Designing a minibinder against a DUF6174 domain-containing protein

The target, a DUF6174 domain-containing protein from Bacterioplanoides sp.: MKSSYLMLMLGITTGCSWLAHSPAEAPENYTMRVTQQCFCHPQFSGPFDIEIRQGAPYRAVRSSDGKAIPLSWVGNEVPDLAVIMRRIQQAEAQAAYQLEINWSDEAGIPSSVYIDRSEMIADDEVTYRIENFQRL

The starting binder, 78 residues long: MRLRIRRAPDGRPRRLAPDAGSYRFTSTDGSVYEPYLRLNGDEVLYIRVEKDPDDDDAAALELLRRTFDRYAARLLAA

This is the structural model for those sequences.
């Protein structure tokens, strides 16, 4: 009786990690360096080193000089991983003109994402870059 | 590994049809699959997965299949 239950538990933990580029959920606790290229104010381009704890911004600095940025930017003008994953979902749902996702040799977390929502609108494309991703 | 999806208007230089089940994956390193869908109306989607040499072949094919199935499901829902 108990051995068949254990076999089911062992079968669940493998094979899904590269599917984490399917945007189920961002980890609750992590650090990363994020850069975005957009038609937005250059102060939000980064790179920024951000730390998320319990799903909320905990610390964030501009990578170039280590100076703190407002935590209220993180998840808004400065994308965290949850925002980037939501943008991928939206691009797929809205059949964006072009969507490109690159993964590093670590499964699950994109190293870059490019979205161009409309061929006819020149200023609605964005690129996200993620570096130094670490779960805490 | 890279996933690229590009939408194009139906330009009609040649007839395109869904190639169901033809995820051809050559086991040579850097092999590229680029299936397409003719969506309802005038849209054509190109879906491409590029595998790095150390990526698993089955993982690349599964990513391609899931992406194709997500877009095909939207066609059926419309």
């Amino acid at each position: 009786m108990k051995s068949s239950y254990l076999m089911l538990m062992l079968g669940i933990t493998t094979g899904c990690s590269w599917l984490a580029h399917s945007p189920a959920e961002a980890p609750e606790n992590y650090t990363m360096r994020v850069t975005q290229q957009c038609f937005c104010h250059p102060q939000f381009s980064g790179p920024f080193d951000i730390e998320i704890r319990q799903g909320a911004p905990y610390r964030a600095v501009r990578s170039s000089d280590g100076k703190a940025i407002p935590l209220s930017w993180v998840g808004n003008e400065v994308p965290d991983l949850a925002v980037i994953m939501r943008r991928i979902q939206q691009a797929e749902a809205q059949a964006a003109y072009q969507l490109e996702i690159n993964w590093s040799d670590e499964a699950g977390i994109p190293s870059s994402v490019y979205i161009d929502r409309s061929e006819m609108i020149a200023d609605d494309e964005v690129t996200y870059r993620i570096e130094n991703f670490q779960r805490l | 590994m890279r996933l690229r999806i590009r939408r194009a208007p139906d330009g009609r230089p040649r007839r395109l049809a869904p190639d169901a089940g033809s995820y051809r994956f050559t086991s040579t390193d850097g092999s590229v699959y680029e299936p397409y869908l003719r969506l309802n109306g005038d849209e054509v989607l190109y879906i491409r997965v590029e595998k790095d040499p150390d990526d698993d072949d089955a993982a690349a094919l599964e990513l391609l299949r899931r992406t194709f199935d997500r877009y095909a499901a939207r066609l059926l829902a419309a």

The binder's first strand pairs with the target strand running from Tyr97 to Trp103, while its helix lies against target His21, Glu92, Ala93 and Trp103. All structures and binding effects here come from computation, not experiment. Each trial alters the best design so far, called the reference, and substitutions always refer to the binder.

1. Problem: Arg2, in the first strand, rests on target Asn102. In the helix, Arg66 grazes target Leu19 and Arg70 forms a salt bridge with target Glu92. What does Arg2Gln/Arg66Pro/Arg70Ile do? Solution: It scores far below the reference, with no reliable placement on the target. Proline may disrupt the helix and isoleucine cannot form a salt bridge, but the causes are not separated.

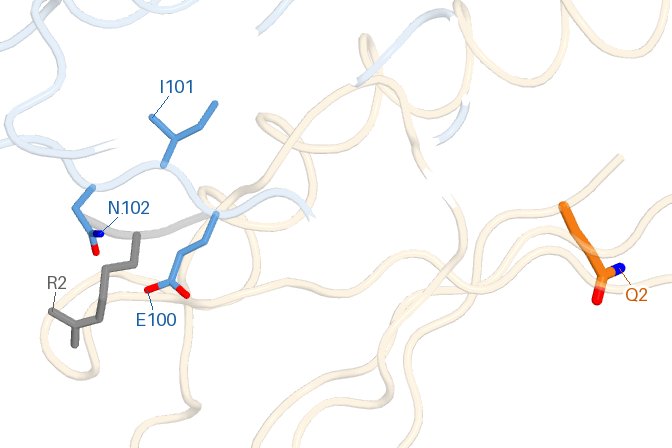
Arg2Gln overlaid on the earlier pose near target Glu100, Ile101 and Asn102, with the old side chain gray, the new one orange and target residues blue. Here and below, any dashes link polar atoms that lie close in one sampled model; a bond that most other predictions lack is treated as absent in the text.

2. Problem: Met1 makes a backbone hydrogen bond with target Trp103, while Pro35 in a loop and Glu62 in the helix have no lasting target contact. How does Met1Arg/Pro35Gln/Glu62Ala fare? Solution: Predicted binding is much weaker, and the binder's position becomes uncertain. A charge at the strand's tip or a looser loop could be responsible.

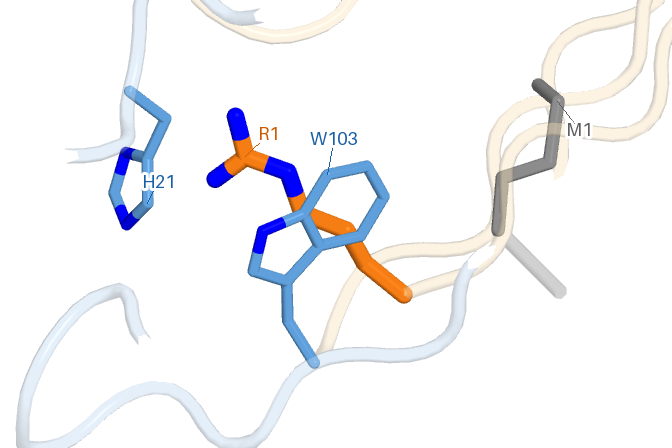
Met1Arg beside target His21 and Trp103.

3. Problem: Arg2 lies against target Asn102. What follows from Arg2Glu alone? Solution: It is computed to be strongly unfavorable, leaving no dependable pose. Target Glu100 is nearby, so this side of the paired strands may prefer a positive side chain.

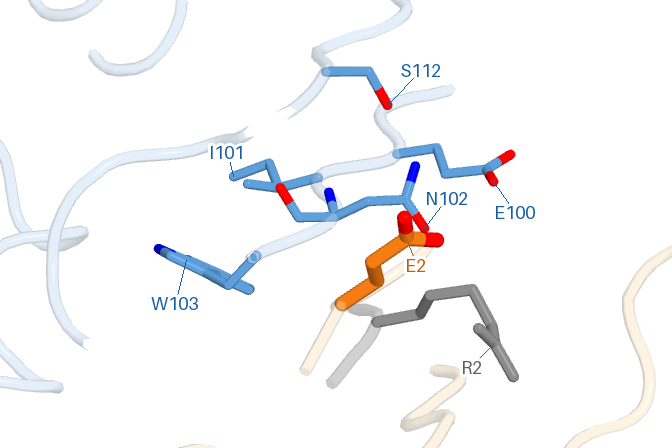
Arg2Glu overlaid on the earlier pose near target Glu100, Asn102 and Trp103.

4. Problem: Ile5 meets target Leu99 through both a backbone hydrogen bond and its side chain. What is the effect of Ile5Val? Solution: It scores above the reference and replaces it. Valine keeps both contacts and the binder shifts, settling Arg4 against target Glu100 and Tyr71 against target Ala95. Tyr71 also gains a hydrogen bond to the backbone of target Ala96. Valine still suits a strand, and its smaller size probably allows a closer fit.

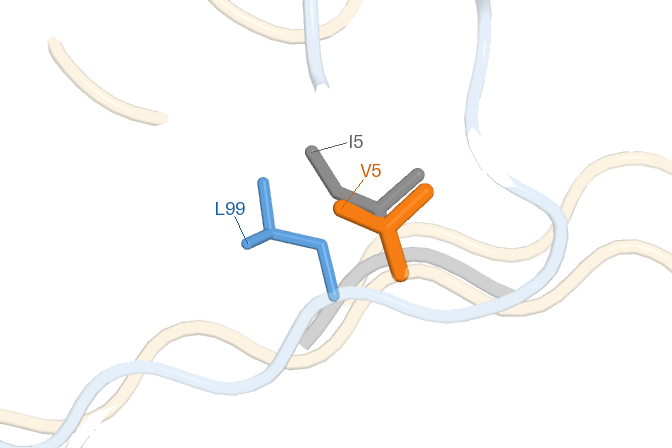
Ile5Val next to target Leu99.

5. Problem: Arg2 touches target Asn102, and Arg66 now has no regular partner on the target. What about Arg2Phe/Arg66Lys? Solution: The pair is expected to hurt badly, and no trustworthy complex emerges. Lysine keeps the charge at 66, so suspicion falls more on losing Arg2.

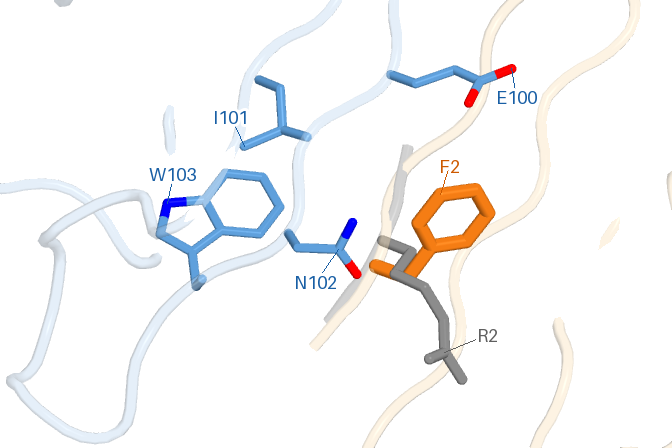
Arg2Phe near target Glu100, Ile101, Asn102 and Trp103.

6. Problem: Along the strand, Arg4 rests on target Glu100 and Arg6 on target Gln98, while loop residue Asp55 brushes target His21. How does Arg4Lys/Arg6Tyr/Asp55Tyr compare? Solution: Predicted binding is far weaker, with the pose unresolved. Long arginines may suit these polar neighbors better, though no substitution is isolated.

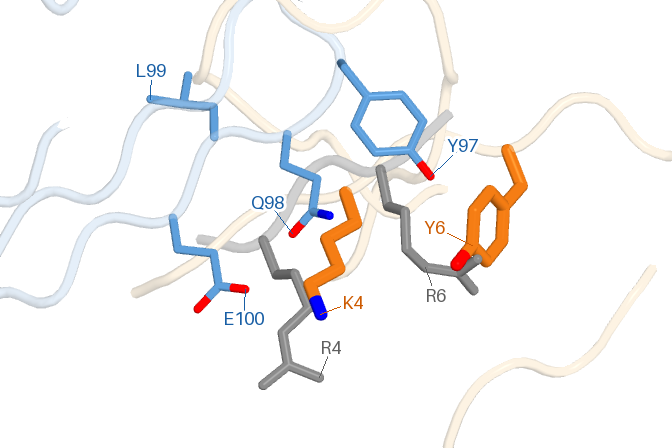
Arg4Lys and Arg6Tyr overlaid on the earlier pose along target Tyr97 to Glu100.

7. Problem: Val5 pairs with target Leu99, and Arg70 lies against target Glu92 in a salt bridge. What does Val5Ile/Arg70Thr bring? Solution: It scores below the reference. Ile5 keeps the Leu99 contacts, but Thr70 touches target Ser17 instead of Glu92. As the binder shifts, Tyr71 stops leaning on target Ala96 and Arg74 on target Ala95. Undoing trial 4 probably costs something, and the lost salt bridge may add to it.

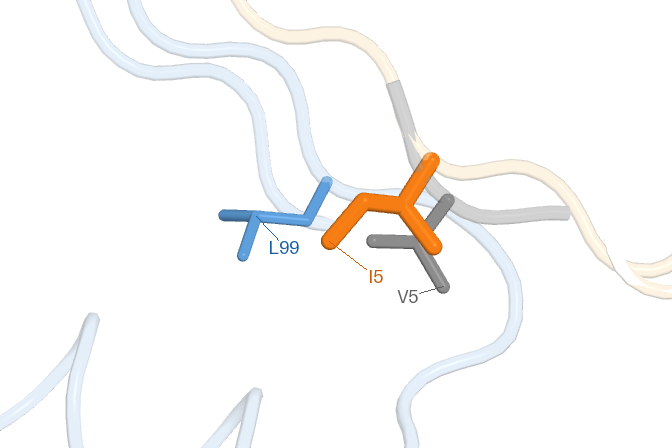
Val5Ile next to target Leu99.

8. Problem: Ala8 in the first strand, Tyr46 in the third and the terminal Ala78 make no steady contact with the target. What comes of Ala8Ile/Tyr46Gln/Ala78Gln? Solution: The set is computed to be favorable and becomes the reference. The pose shifts, yet none of the new side chains engages the target, so their contacts do not explain the gain.

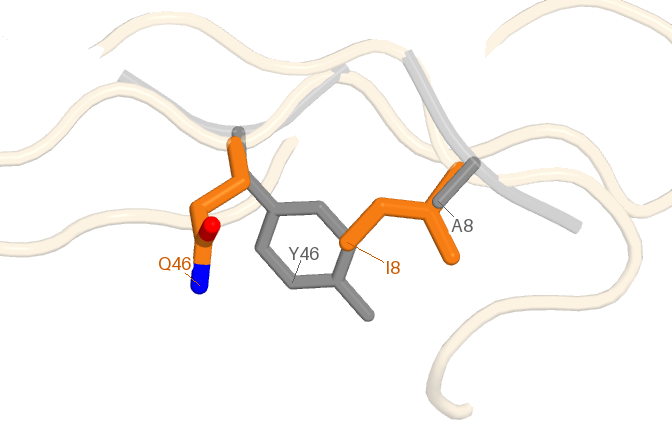
Ala8Ile and Tyr46Gln, with no target residue close enough to show.

9. Problem: Arg66 now rests on target Trp18 and hydrogen-bonds to the backbone of target Ser17. Tyr71 covers target Glu92, Ala95 and Ala96, with a hydrogen bond to the Ala96 backbone. How does Arg66Ile/Tyr71Met fare? Solution: It is expected to hurt greatly. Ile66 loses the target, Met71 keeps only Glu92, and Arg74 leaves Ala95. In the shifted pose Arg4 forms a salt bridge with target Glu100 and Arg7 touches Ala96, but these apparently cannot offset the helix's lost packing and hydrogen bonds.

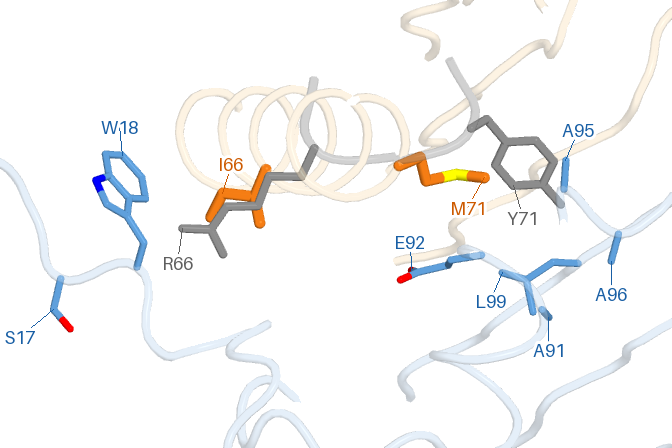
Arg66Ile and Tyr71Met near target Ser17, Trp18, Glu92, Ala95 and Ala96.

10. Problem: Ser31 in a loop, Val44 in the third strand and Ala59 in the helix all lack a steady target contact. What does Ser31Gly/Val44Ala/Ala59Glu do? Solution: Predicted binding is about unchanged, and the reference stays. Glu59 touches target Leu19 and Ala20 and hydrogen-bonds to the Ala20 backbone and to His21. Meanwhile Leu3 and Val5 lose their side-chain contacts with target Ile101 and Leu99, so gains and losses may cancel.

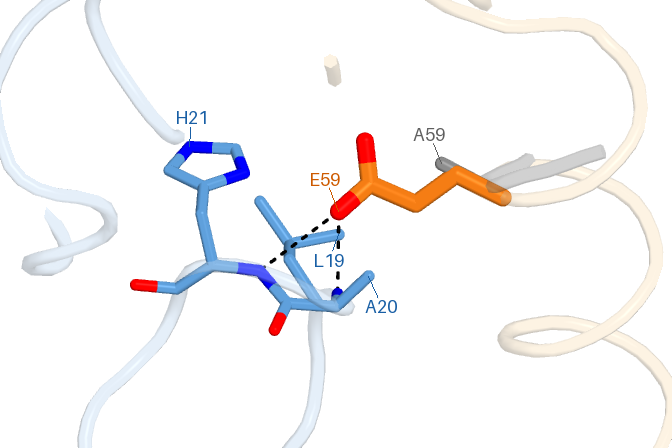
Ala59Glu beside target Leu19, Ala20 and His21.

11. Problem: Leu63 nestles against target Trp18, Leu19 and Trp103. Arg70 touches Trp18 and pairs its charge with Glu92, and Tyr71 spans Glu92, Ala95 and Ala96. What results from Leu63Met/Arg70Glu/Tyr71Arg? Solution: It scores far below the reference and yields no credible pose. Glu70 would face a like charge on target Glu92, a plausible cause, although the other two also alter the helix's contact face.

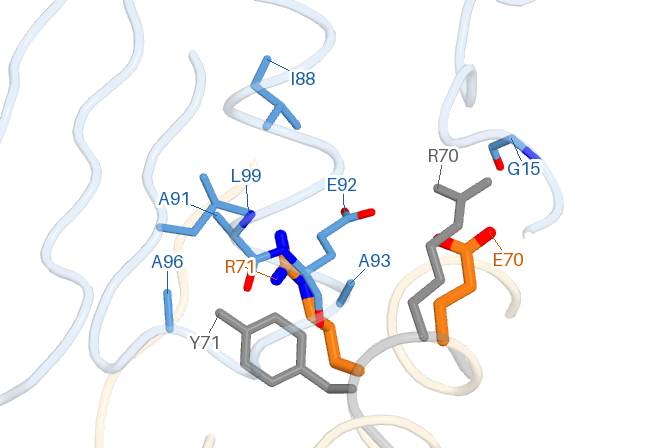
Arg70Glu and Tyr71Arg overlaid on the earlier pose near target Glu92, Ala96 and Leu99.

12. Problem: Arg2 now only skims target Ile101, Asn102 and Trp103, and Arg4 skims Leu99 and Glu100. Leu63 sits against target Trp18, Leu19 and Trp103. What about Arg2Trp/Arg4Phe/Leu63Gln? Solution: The combination is computed to be very unfavorable, and the binder cannot be placed with confidence. Two positive charges vanish near Glu100 and a polar amide enters a hydrophobic patch, and either could matter.

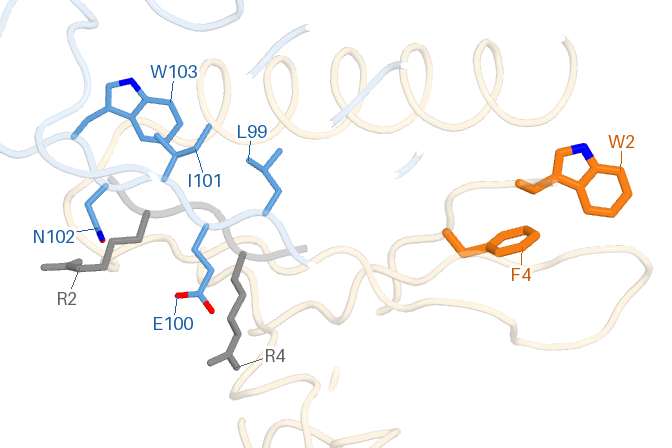
Arg2Trp and Arg4Phe overlaid on the earlier pose along target Leu99 to Trp103.

13. Problem: Leu3 makes a backbone hydrogen bond with target Ile101 and fits against Ile101 and Trp103. Arg4 lightly touches target Leu99 and Glu100, and Tyr71 holds Glu92, Ala95 and Ala96. How does Leu3Phe/Arg4Leu/Tyr71Ala compare? Solution: Predicted binding is much weaker, with no settled arrangement. Phenylalanine may crowd the paired strands while alanine leaves a gap at the helix, but blame cannot be assigned.

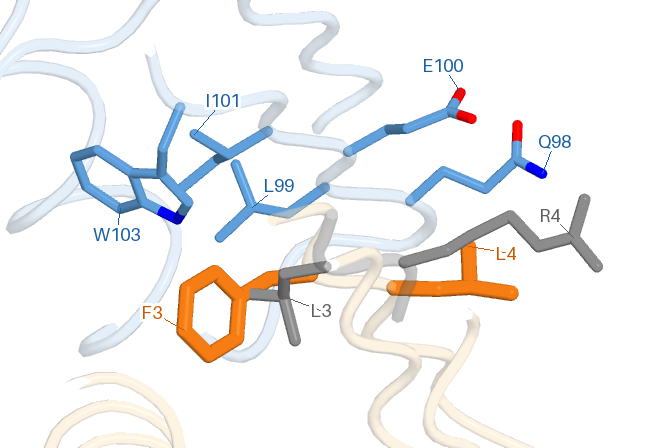
Leu3Phe and Arg4Leu along target Gln98 to Ile101 and Trp103.

14. Problem: Met1 contacts target Trp103 with its side chain and through a backbone hydrogen bond. What is the effect of Met1Phe? Solution: It scores below the reference. Phe1 keeps both interactions, so the contacts give no explanation. Flexible methionine may simply fit beside the tryptophan more easily.

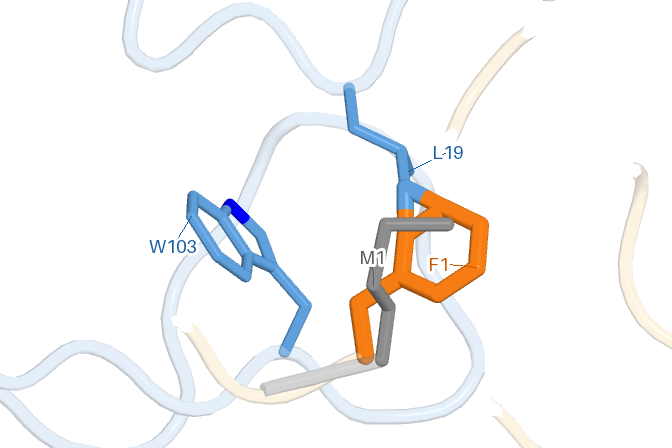
Met1Phe near target Leu19 and Trp103.

15. Problem: Tyr71 lies on target Glu92, Ala95 and Ala96 and hydrogen-bonds to the Ala96 backbone, while Arg74 runs along target Ala93, Gln94 and Ala95. What does Tyr71Phe/Arg74Met do? Solution: It is expected to hurt severely, and the pose becomes unreliable. Phenylalanine keeps the ring but lacks the hydroxyl, which suggests that the hydrogen bond matters, though Arg74Met may contribute.

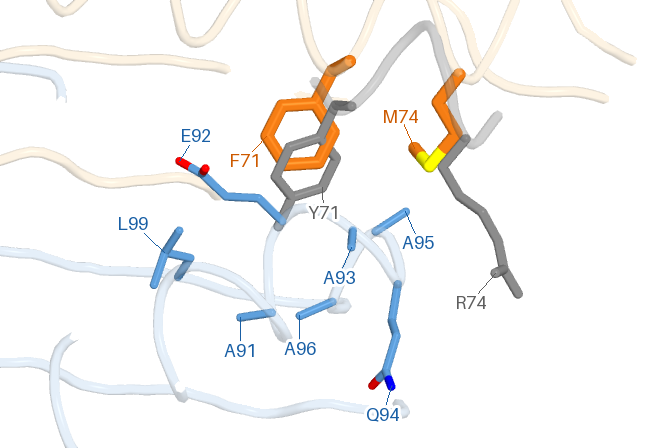
Tyr71Phe and Arg74Met overlaid on the earlier pose near target Glu92 to Ala96.

16. Problem: Neither loop residue Ser31 nor helix residue Leu64 keeps contact with the target. What follows from Ser31Gly/Leu64Ala? Solution: Predicted binding is stronger, and both substitutions enter the reference. Neither new residue engages the target, but Met1 now reaches target His21 and Glu62 reaches target Ala20. The smaller residues may let the binder settle differently, though neither is tested alone.

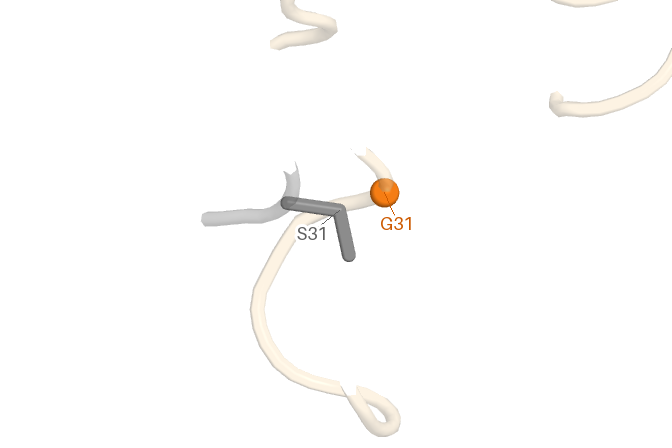
Ser31Gly, with no target residue close enough to show.

17. Problem: Ile47 in the third strand and Asp54 in a loop have no lasting target partner. How does Ile47Val/Asp54Lys fare? Solution: It scores about level with the reference and is not kept. Lys54 forms a salt bridge with target Asp105 and Arg74 hydrogen-bonds to the backbone of target Ala93, but the Val5 side chain leaves target Leu99. Again, added polar contacts may only balance lost strand packing.

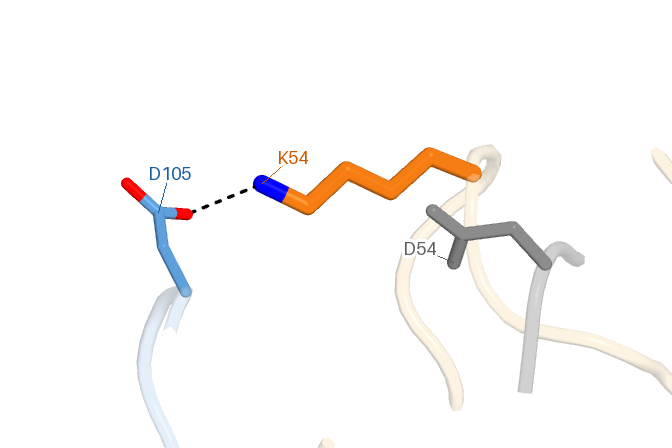
Asp54Lys beside target Asp105.

18. Problem: Glu62 rests on target Ala20 and Arg74 on target Ala95, while Arg70 touches target Trp18 and forms its salt bridge with Glu92. What comes of Glu62Ala/Arg70His/Arg74Leu? Solution: It is computed to be unfavorable, so the reference stands. Ala62 hardly reaches Ala20. His70 touches Glu92 and hydrogen-bonds to its backbone, and Leu74 covers Ala93 and Ala95. Pro9 gains target Glu119, but Leu3 loses its packing against target Ile101 and Leu75 leaves Ala95. The missing salt bridge is one likely cost.

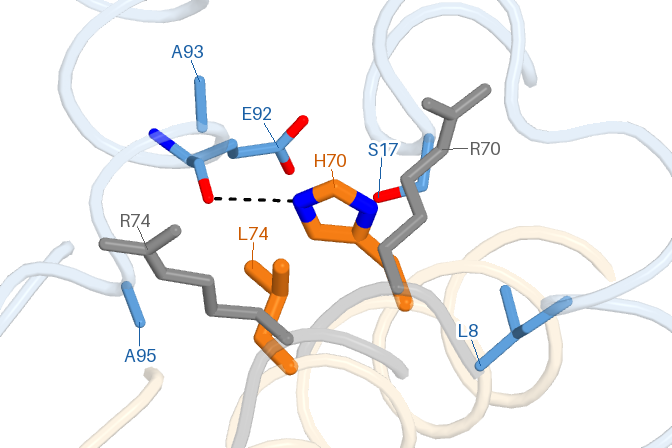
Arg70His and Arg74Leu near target Glu92, Ala93 and Ala95, with the old binder overlaid on the new pose.

The best design comes from trial 16 and carries Ile5Val/Ala8Ile/Ser31Gly/Tyr46Gln/Leu64Ala/Ala78Gln. It scores far above the start, and its interface is predicted with confidence.

Final sequence: MRLRVRRIPDGRPRRLAPDAGSYRFTSTDGGVYEPYLRLNGDEVLQIRVEKDPDDDDAAALELARRTFDRYAARLLAQ

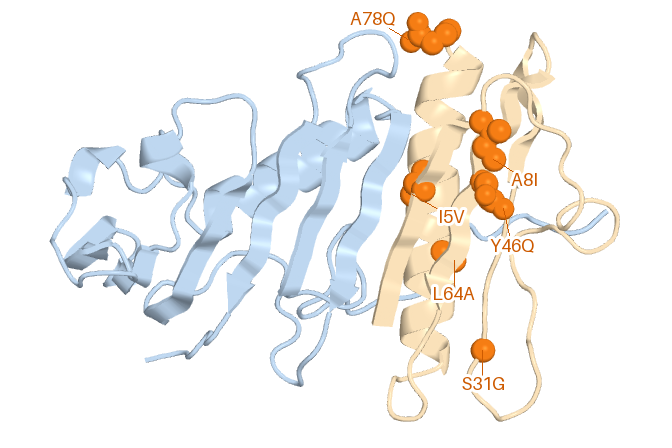
The final complex, with the target pale blue, the binder pale orange and the side chains that differ from the start as orange spheres.

The predictions favor a binder strand whose residues 1, 3, 5 and 7 pair through the backbone with target Trp103, Ile101, Leu99 and Tyr97. Methionine is preferred to phenylalanine at 1 and valine to isoleucine at 5, with leucine at 3 filling the space beside Ile101 and Trp103. Arginine is favored at 2 and probably at 4, near target Glu100, and Arg7 hydrogen-bonds to the backbone of target Ala95.

On the helix, they favor hydrophobic Leu63 against target Leu19 and Trp103, Arg66 at target Ser17 and Trp18, and positive Arg70 opposite target Glu92. Tyr71 supplies a ring and a hydrogen bond to the target's Ala96 backbone, while Arg74 and Leu75 cover target Ala95. These helix preferences are less certain, because the substitutions there come in groups. The predictions argue against an acid at 2, removing the charge at 70 or the tyrosine at 71, and they show no benefit from gaining peripheral polar contacts at the expense of strand packing.